Researcher: The target is an LTD domain-containing protein from Armatimonadota, possibly a single domain of it, and the binder is an antibody Fv.

Target: MIRIVGVQRHESPQKEFILLQNQGSLRINLKGHVIASESAIANSDLSFAAHAFPDEALIPPGMYVLLSTGSGESRWTKTKEGALLYYAYMNRETPVWFHTNGAVHVLSLQHTYADRGPALLLR

Starting Fv: VH: EVQLVQSGAEVKKPGSSVKVSCKASGGSLSLVSISWVRQAPGQGLEWMGGIIPRLDRINYAQKFQGRVTITADESTSTAYMELSSLRSEDTAVYYCARQDLSKEYYPSWGQGTLVTVSS VL: NFMLTQPHSVSESPGKTVTISCTRSSGNIGSSAVYWYQQRPGSAPTTVIYRNNNRPSGVPDRFSGSIDSSSNSASLTISGLKTEDEADYYCQSYDSSSDSEVFGGGTKLTVL

What is the site like?

Modeller: It has a largely hydrophobic strand surface, including V5, F17, L19, Y64 and L66, and a polar stretch from R9 to K15. The regions around K80 and F98 also take part. Binder residues carry a VH or VL label, and unlabelled ones are the target's. Numbering is sequential along each chain. All structures and binding changes here are computed predictions, not measurements.

Researcher: Taking the starting Fv as the current lead, does VH R57T compromise recognition of the target?

Modeller: No, predicted recognition is essentially unaffected. The CDR-H2 arginine rests against F17, while threonine makes no lasting contact, and VL Y94 also loses touch with S12. Those contacts seem dispensable, but nothing is gained, so the current lead stays.

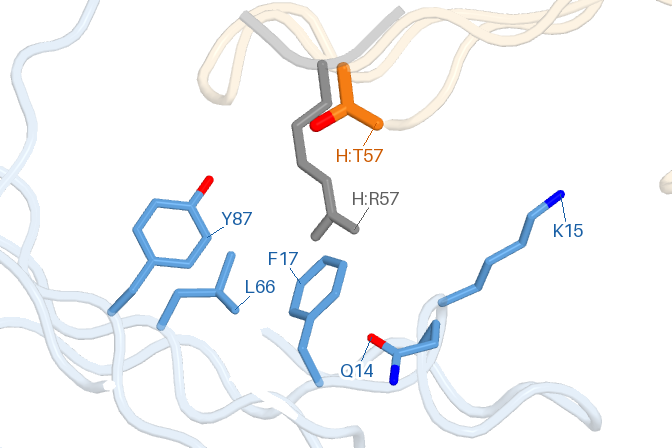
VH R57T, with the old side chain in gray, the new one in orange, and target residues including F17, L66 and Y87 in blue. Throughout, dashed lines are the polar contacts of just the one model drawn; the description keeps to bonds found in a majority of the models.

Researcher: Is VL D99W an improvement or a regression?

Modeller: A large predicted regression. This CDR-L3 aspartate forms a salt bridge with K15, and the mutant cannot be placed reliably on the target. Losing the charge pair or adding a bulky ring at a polar spot could each explain that. The aspartate stays.

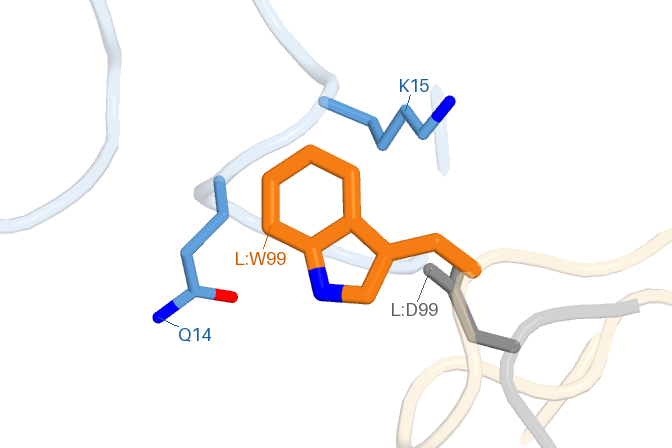
VL D99W beside target Q14 and K15.

Researcher: Do VH I52Y and VL Y94S together weaken or strengthen the grip?

Modeller: They weaken the modelled grip severely, and neither is kept. VH I52 in CDR-H2 touches F17, while VL Y94 in CDR-L3 lies along H10, E11, S12 and K15. One side chain grows and the other shrinks, but the resulting complex is uncertain and I cannot separate their effects.

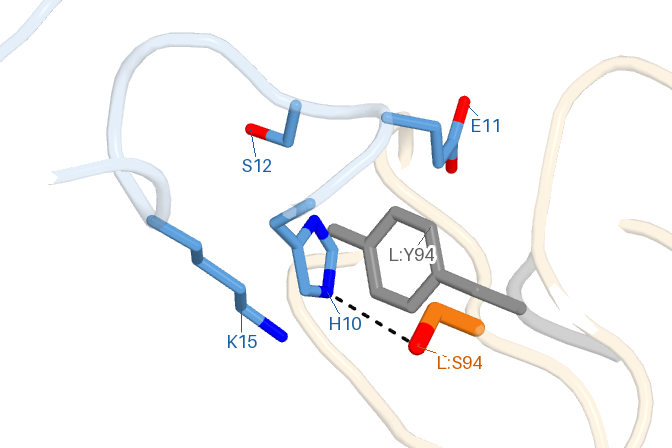
VL Y94S with target H10, E11, S12 and K15.

Researcher: Does VL Y94Q alone compromise recognition?

Modeller: Yes, predicted recognition is badly compromised, so tyrosine stays. No dependable binding arrangement emerges. Glutamine can still form hydrogen bonds, so I infer that what it lacks is the broad, rigid ring lying against the target's polar stretch.

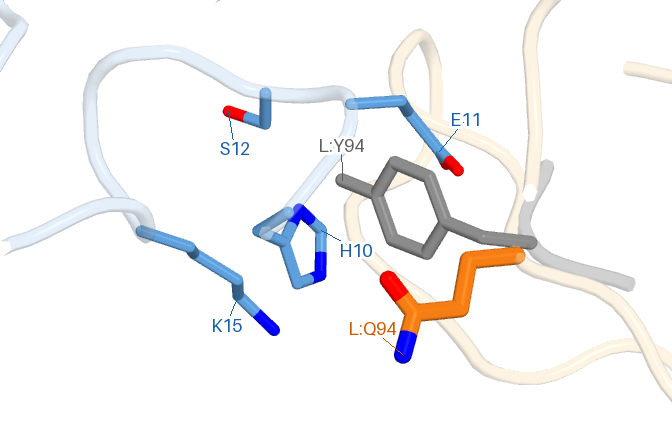
VL Y94Q near target H10, E11, S12 and K15.

Researcher: Is the mutant with VH R57L and VL Y94N an improvement or a regression?

Modeller: A regression in computed binding, and it is dropped. It replaces the arginine on F17 and the tyrosine beside H10 and E11, and its own contacts are unresolved. The single mutations make the tyrosine the likelier cause, though neither of these exact replacements is isolated.

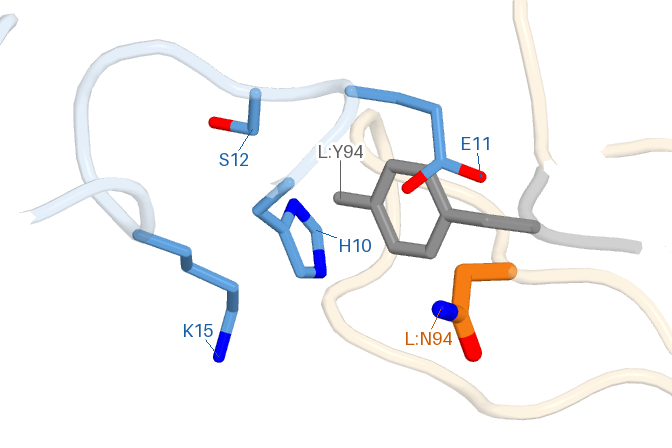
VL Y94N alongside target H10, E11, S12 and K15.

Researcher: Does VL Y94D weaken or strengthen the grip?

Modeller: It is predicted to weaken it greatly, so the current lead stands. Aspartate removes the ring and brings a negative charge to a position next to E11. Repulsion may compound the lost packing, although there is no trustworthy structure of this mutant to show it.

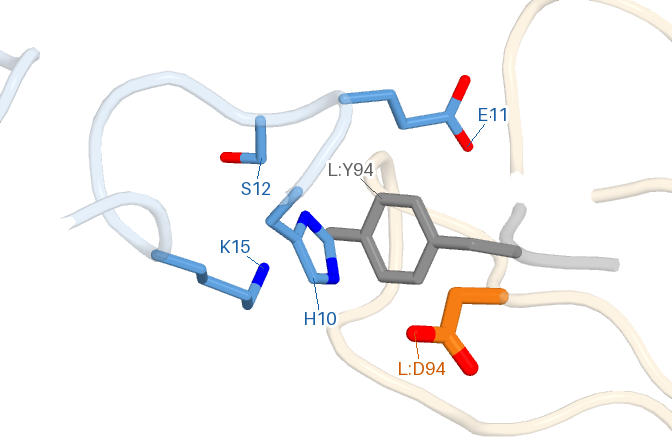
VL Y94D with target H10, E11, S12 and K15.

Researcher: Does VL Y94H compromise recognition?

Modeller: Yes, predicted recognition suffers, though less than with glutamine or aspartate. Histidine's smaller aromatic ring may replace part of tyrosine's packing along H10 and E11. That is tentative, since the binding geometry is again uncertain. Tyrosine is retained.

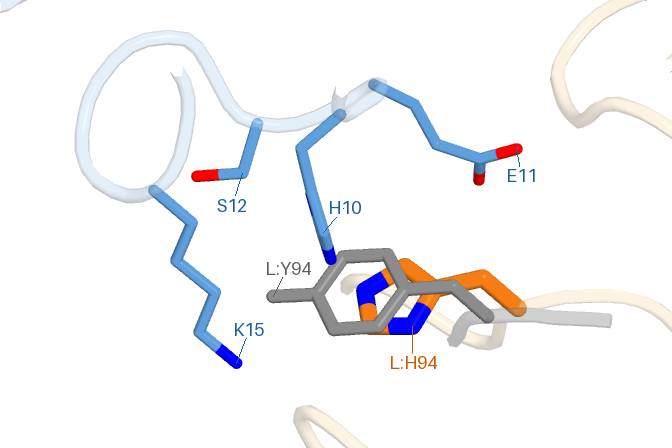
VL Y94H beside target H10, E11, S12 and K15.

Researcher: Is VL G30N with VL R51W an improvement or a regression?

Modeller: A large regression in modelled binding, and both are discarded. VL G30 in CDR-L1 has no stable contact. VL R51 in CDR-L2 hydrogen-bonds to N101 and the T100 backbone, despite sitting near the positive R9. The mutant has no reliable placement. Tryptophan might sacrifice those bonds, or replacing glycine might distort its loop, and the pair cannot tell us which.

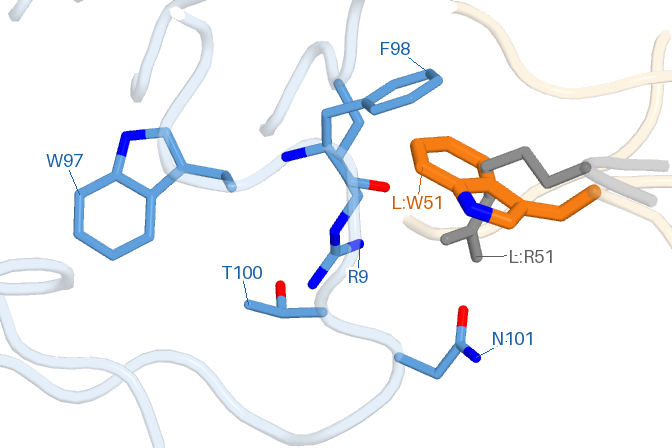
VL R51W, overlaid on the earlier design's pose, with target R9, W97, F98, T100 and N101.

Researcher: Does VH L31Y weaken or strengthen the grip?

Modeller: It strengthens the predicted grip, and this mutant becomes the current lead. The CDR-H1 leucine touches only V5. Tyrosine keeps that contact, reaches L19 and Y64, and hydrogen-bonds to Y64. A longer aromatic side chain with a polar tip appears well suited to a hydrophobic patch that carries its own hydroxyl.

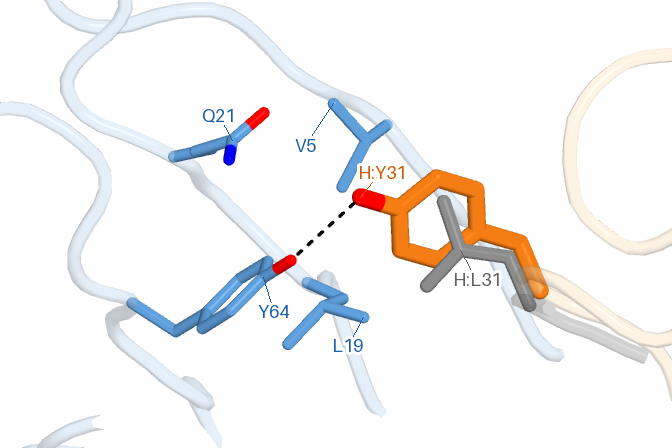
VH L31Y with target V5, L19, Q21 and Y64.

Researcher: Does adding VH L55V compromise recognition?

Modeller: No, computed recognition is about the same. In CDR-H2, leucine contacts F17 and L66, whereas valine contacts L19 and L66. Meanwhile VH R57 picks up F17 and VH L101 loses it. The hydrophobic packing seems to be redistributed without net benefit, and leucine stays.

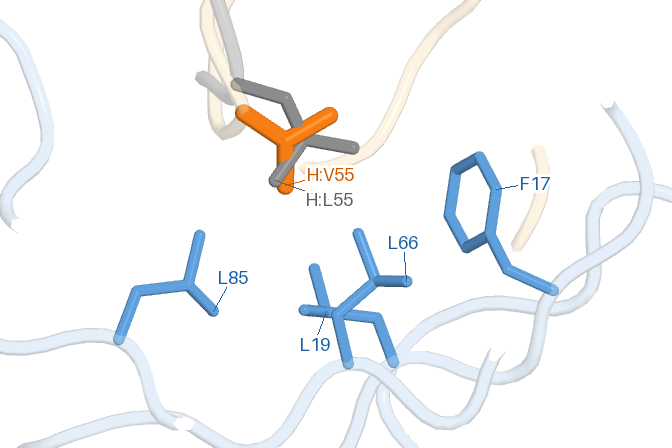
VH L55V among target F17, L19, L66 and L85.

Researcher: Is VH L101M an improvement or a regression?

Modeller: A predicted regression, so it is not kept. Either residue at this CDR-H3 position makes a backbone-to-backbone hydrogen bond with V7 and sits against Q8 and F17. Elsewhere, VL R51 loses its bond to the F98 backbone. The local contacts do not explain the drop, though holding a more flexible methionine in place may carry a cost.

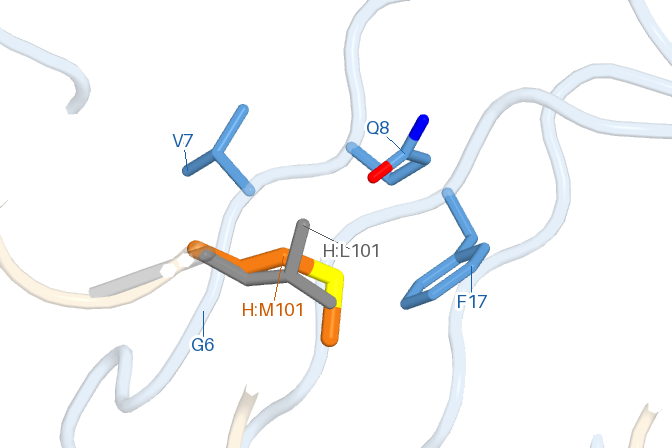
VH L101M beside target G6, V7, Q8 and F17.

Researcher: Does VL A33I weaken or strengthen the grip?

Modeller: Neither, the expected grip is essentially unchanged, and alanine stays. This CDR-L1 position keeps its backbone hydrogen bond to E11 and its contact with F98. Isoleucine adds H10, and VH L55 gains L19, but VL S32 leaves E11 and VL R51 loses its F98 backbone bond. The gains and losses may cancel.

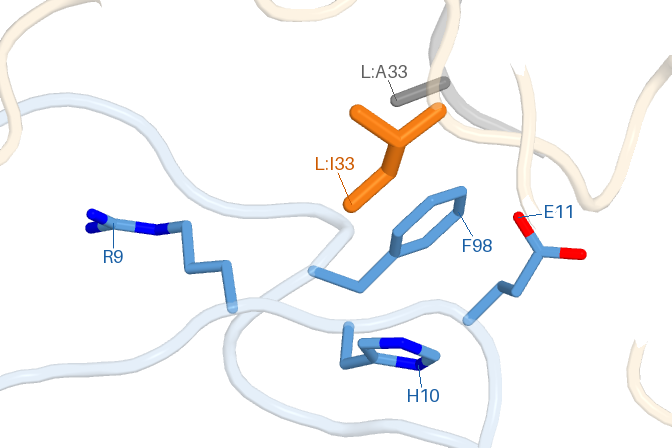
VL A33I with target R9, H10, E11 and F98.

Researcher: Do VH S30K and VH Y105K together compromise recognition?

Modeller: No, predicted recognition improves, and both join the current lead. Neither serine nor lysine at VH 30 in CDR-H1 holds on to the target. In CDR-H3, VH Y105 only grazes R9, and its replacement has no persistent partner in this mutant. The contacts leave the gain unexplained, and neither mutation can be credited alone.

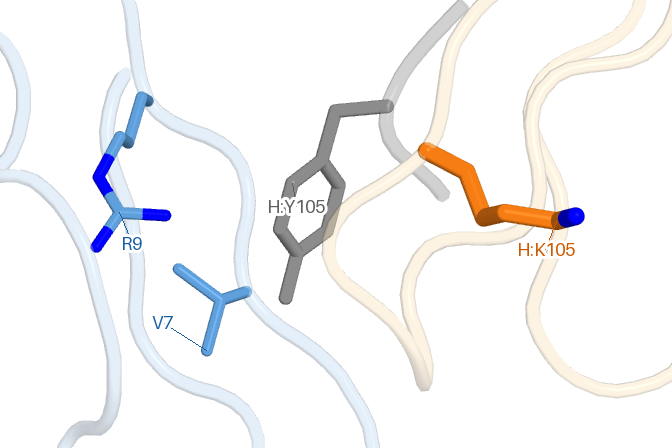
VH Y105K near target V7 and R9.

Researcher: Is VH R54L an improvement or a regression?

Modeller: An improvement in computed binding, making this the current lead. The CDR-H2 arginine leans on Y64 and hydrogen-bonds to it. Leucine instead settles against L19 and T79, and its backbone bonds to that of K80. VH D56 also gains a salt bridge with K80, and framework VH E74 comes into contact with E81, despite their like charges. A compact hydrophobic side chain probably lets the loop seat more closely.

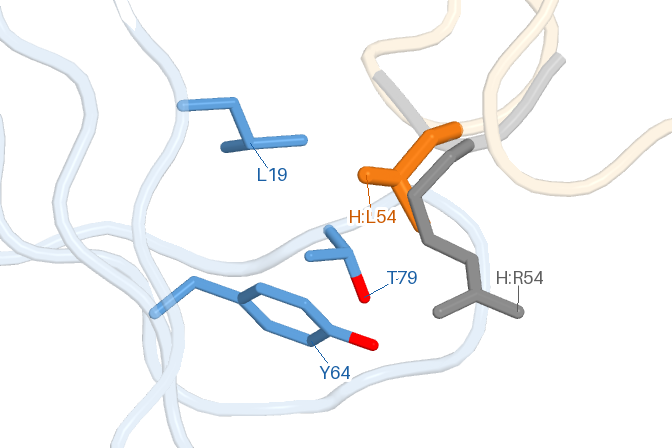
VH R54L with target L19, Y64 and T79.

Researcher: In this background, does VL Y94D weaken or strengthen the grip?

Modeller: It sharply weakens the predicted grip and is rejected. Tyrosine's packing against H10 and E11 gives way to a hydrogen bond with H10, with the new carboxylate close to the negative E11. VL A33 loses its backbone bond to E11, while VL S96 gains a hydrogen bond to E11 and VL D99 adds packing against K15. The new contacts apparently cannot offset the missing ring and the repulsion.

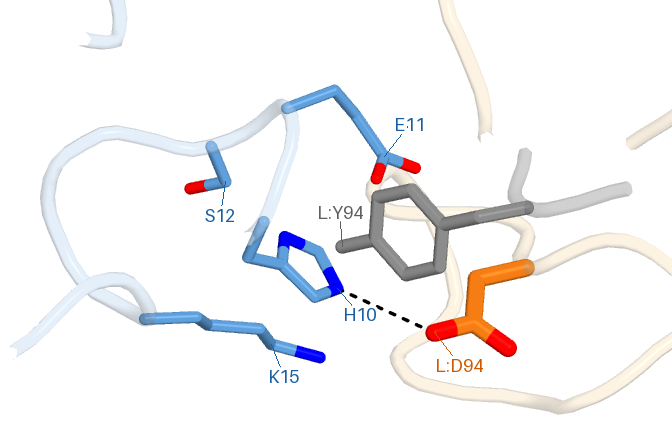
VL Y94D alongside target H10, E11, S12 and K15.

Researcher: Does VL A33M compromise recognition?

Modeller: No, modelled recognition is about the same, so alanine remains. Methionine still touches F98 but lacks the backbone bond to E11. Together with isoleucine, it suggests that this position accepts larger hydrophobic side chains without rewarding them.

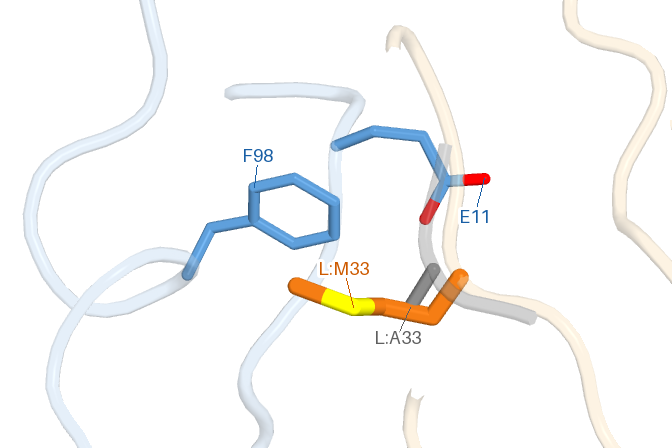
VL A33M beside target E11 and F98.

Researcher: Which design ranks highest overall?

Modeller: The one carrying VH S30K, VH L31Y, VH R54L and VH Y105K, with VL unchanged. Its predicted binding is far better than the start's, and its interface is modelled with confidence.

Its sequence: VH: EVQLVQSGAEVKKPGSSVKVSCKASGGSLKYVSISWVRQAPGQGLEWMGGIIPLLDRINYAQKFQGRVTITADESTSTAYMELSSLRSEDTAVYYCARQDLSKEKYPSWGQGTLVTVSS VL: NFMLTQPHSVSESPGKTVTISCTRSSGNIGSSAVYWYQQRPGSAPTTVIYRNNNRPSGVPDRFSGSIDSSSNSASLTISGLKTEDEADYYCQSYDSSSDSEVFGGGTKLTVL

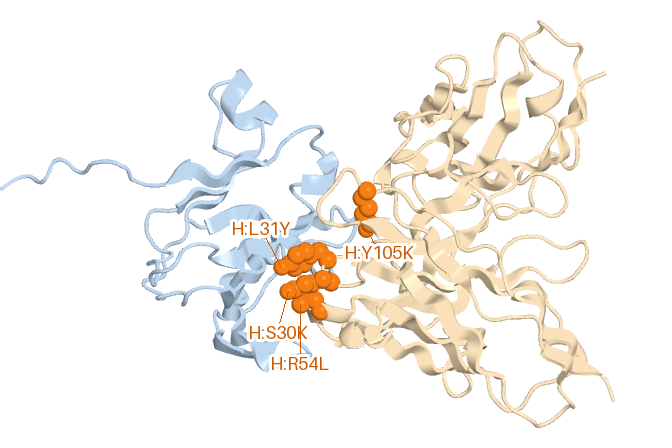
The whole final complex, with the target in pale blue, the binder in pale orange and the side chains that differ from the start as orange spheres.

Researcher: What does this target want from a binder?

Modeller: On the strand surface, the predictions favor well-fitted hydrophobic side chains. That means tyrosine at VH 31 to span V5, L19 and Y64, and leucine over arginine at VH 54, beside the salt bridge from VH D56 to K80. At VH 101, whose backbone pairs with V7, they prefer leucine to methionine. VH I52 and VH L55 help cover F17.

Along the polar stretch, they favor tyrosine at VL 94 against H10 and E11, and aspartate at VL 99 opposite K15. VL R51 supplies hydrogen bonds around T100 and N101, though its importance is not isolated. The lysines at VH 30 and VH 105 are favored as a pair, with VH K105 hydrogen-bonding to Q8 in the final complex.

VH 55, VH 57 and VL 33 tolerate some variation without predicted gain. The predictions argue most strongly against giving up the VL 94 tyrosine for a smaller polar or acidic residue, and against trading the VL 99 charge for aromatic bulk.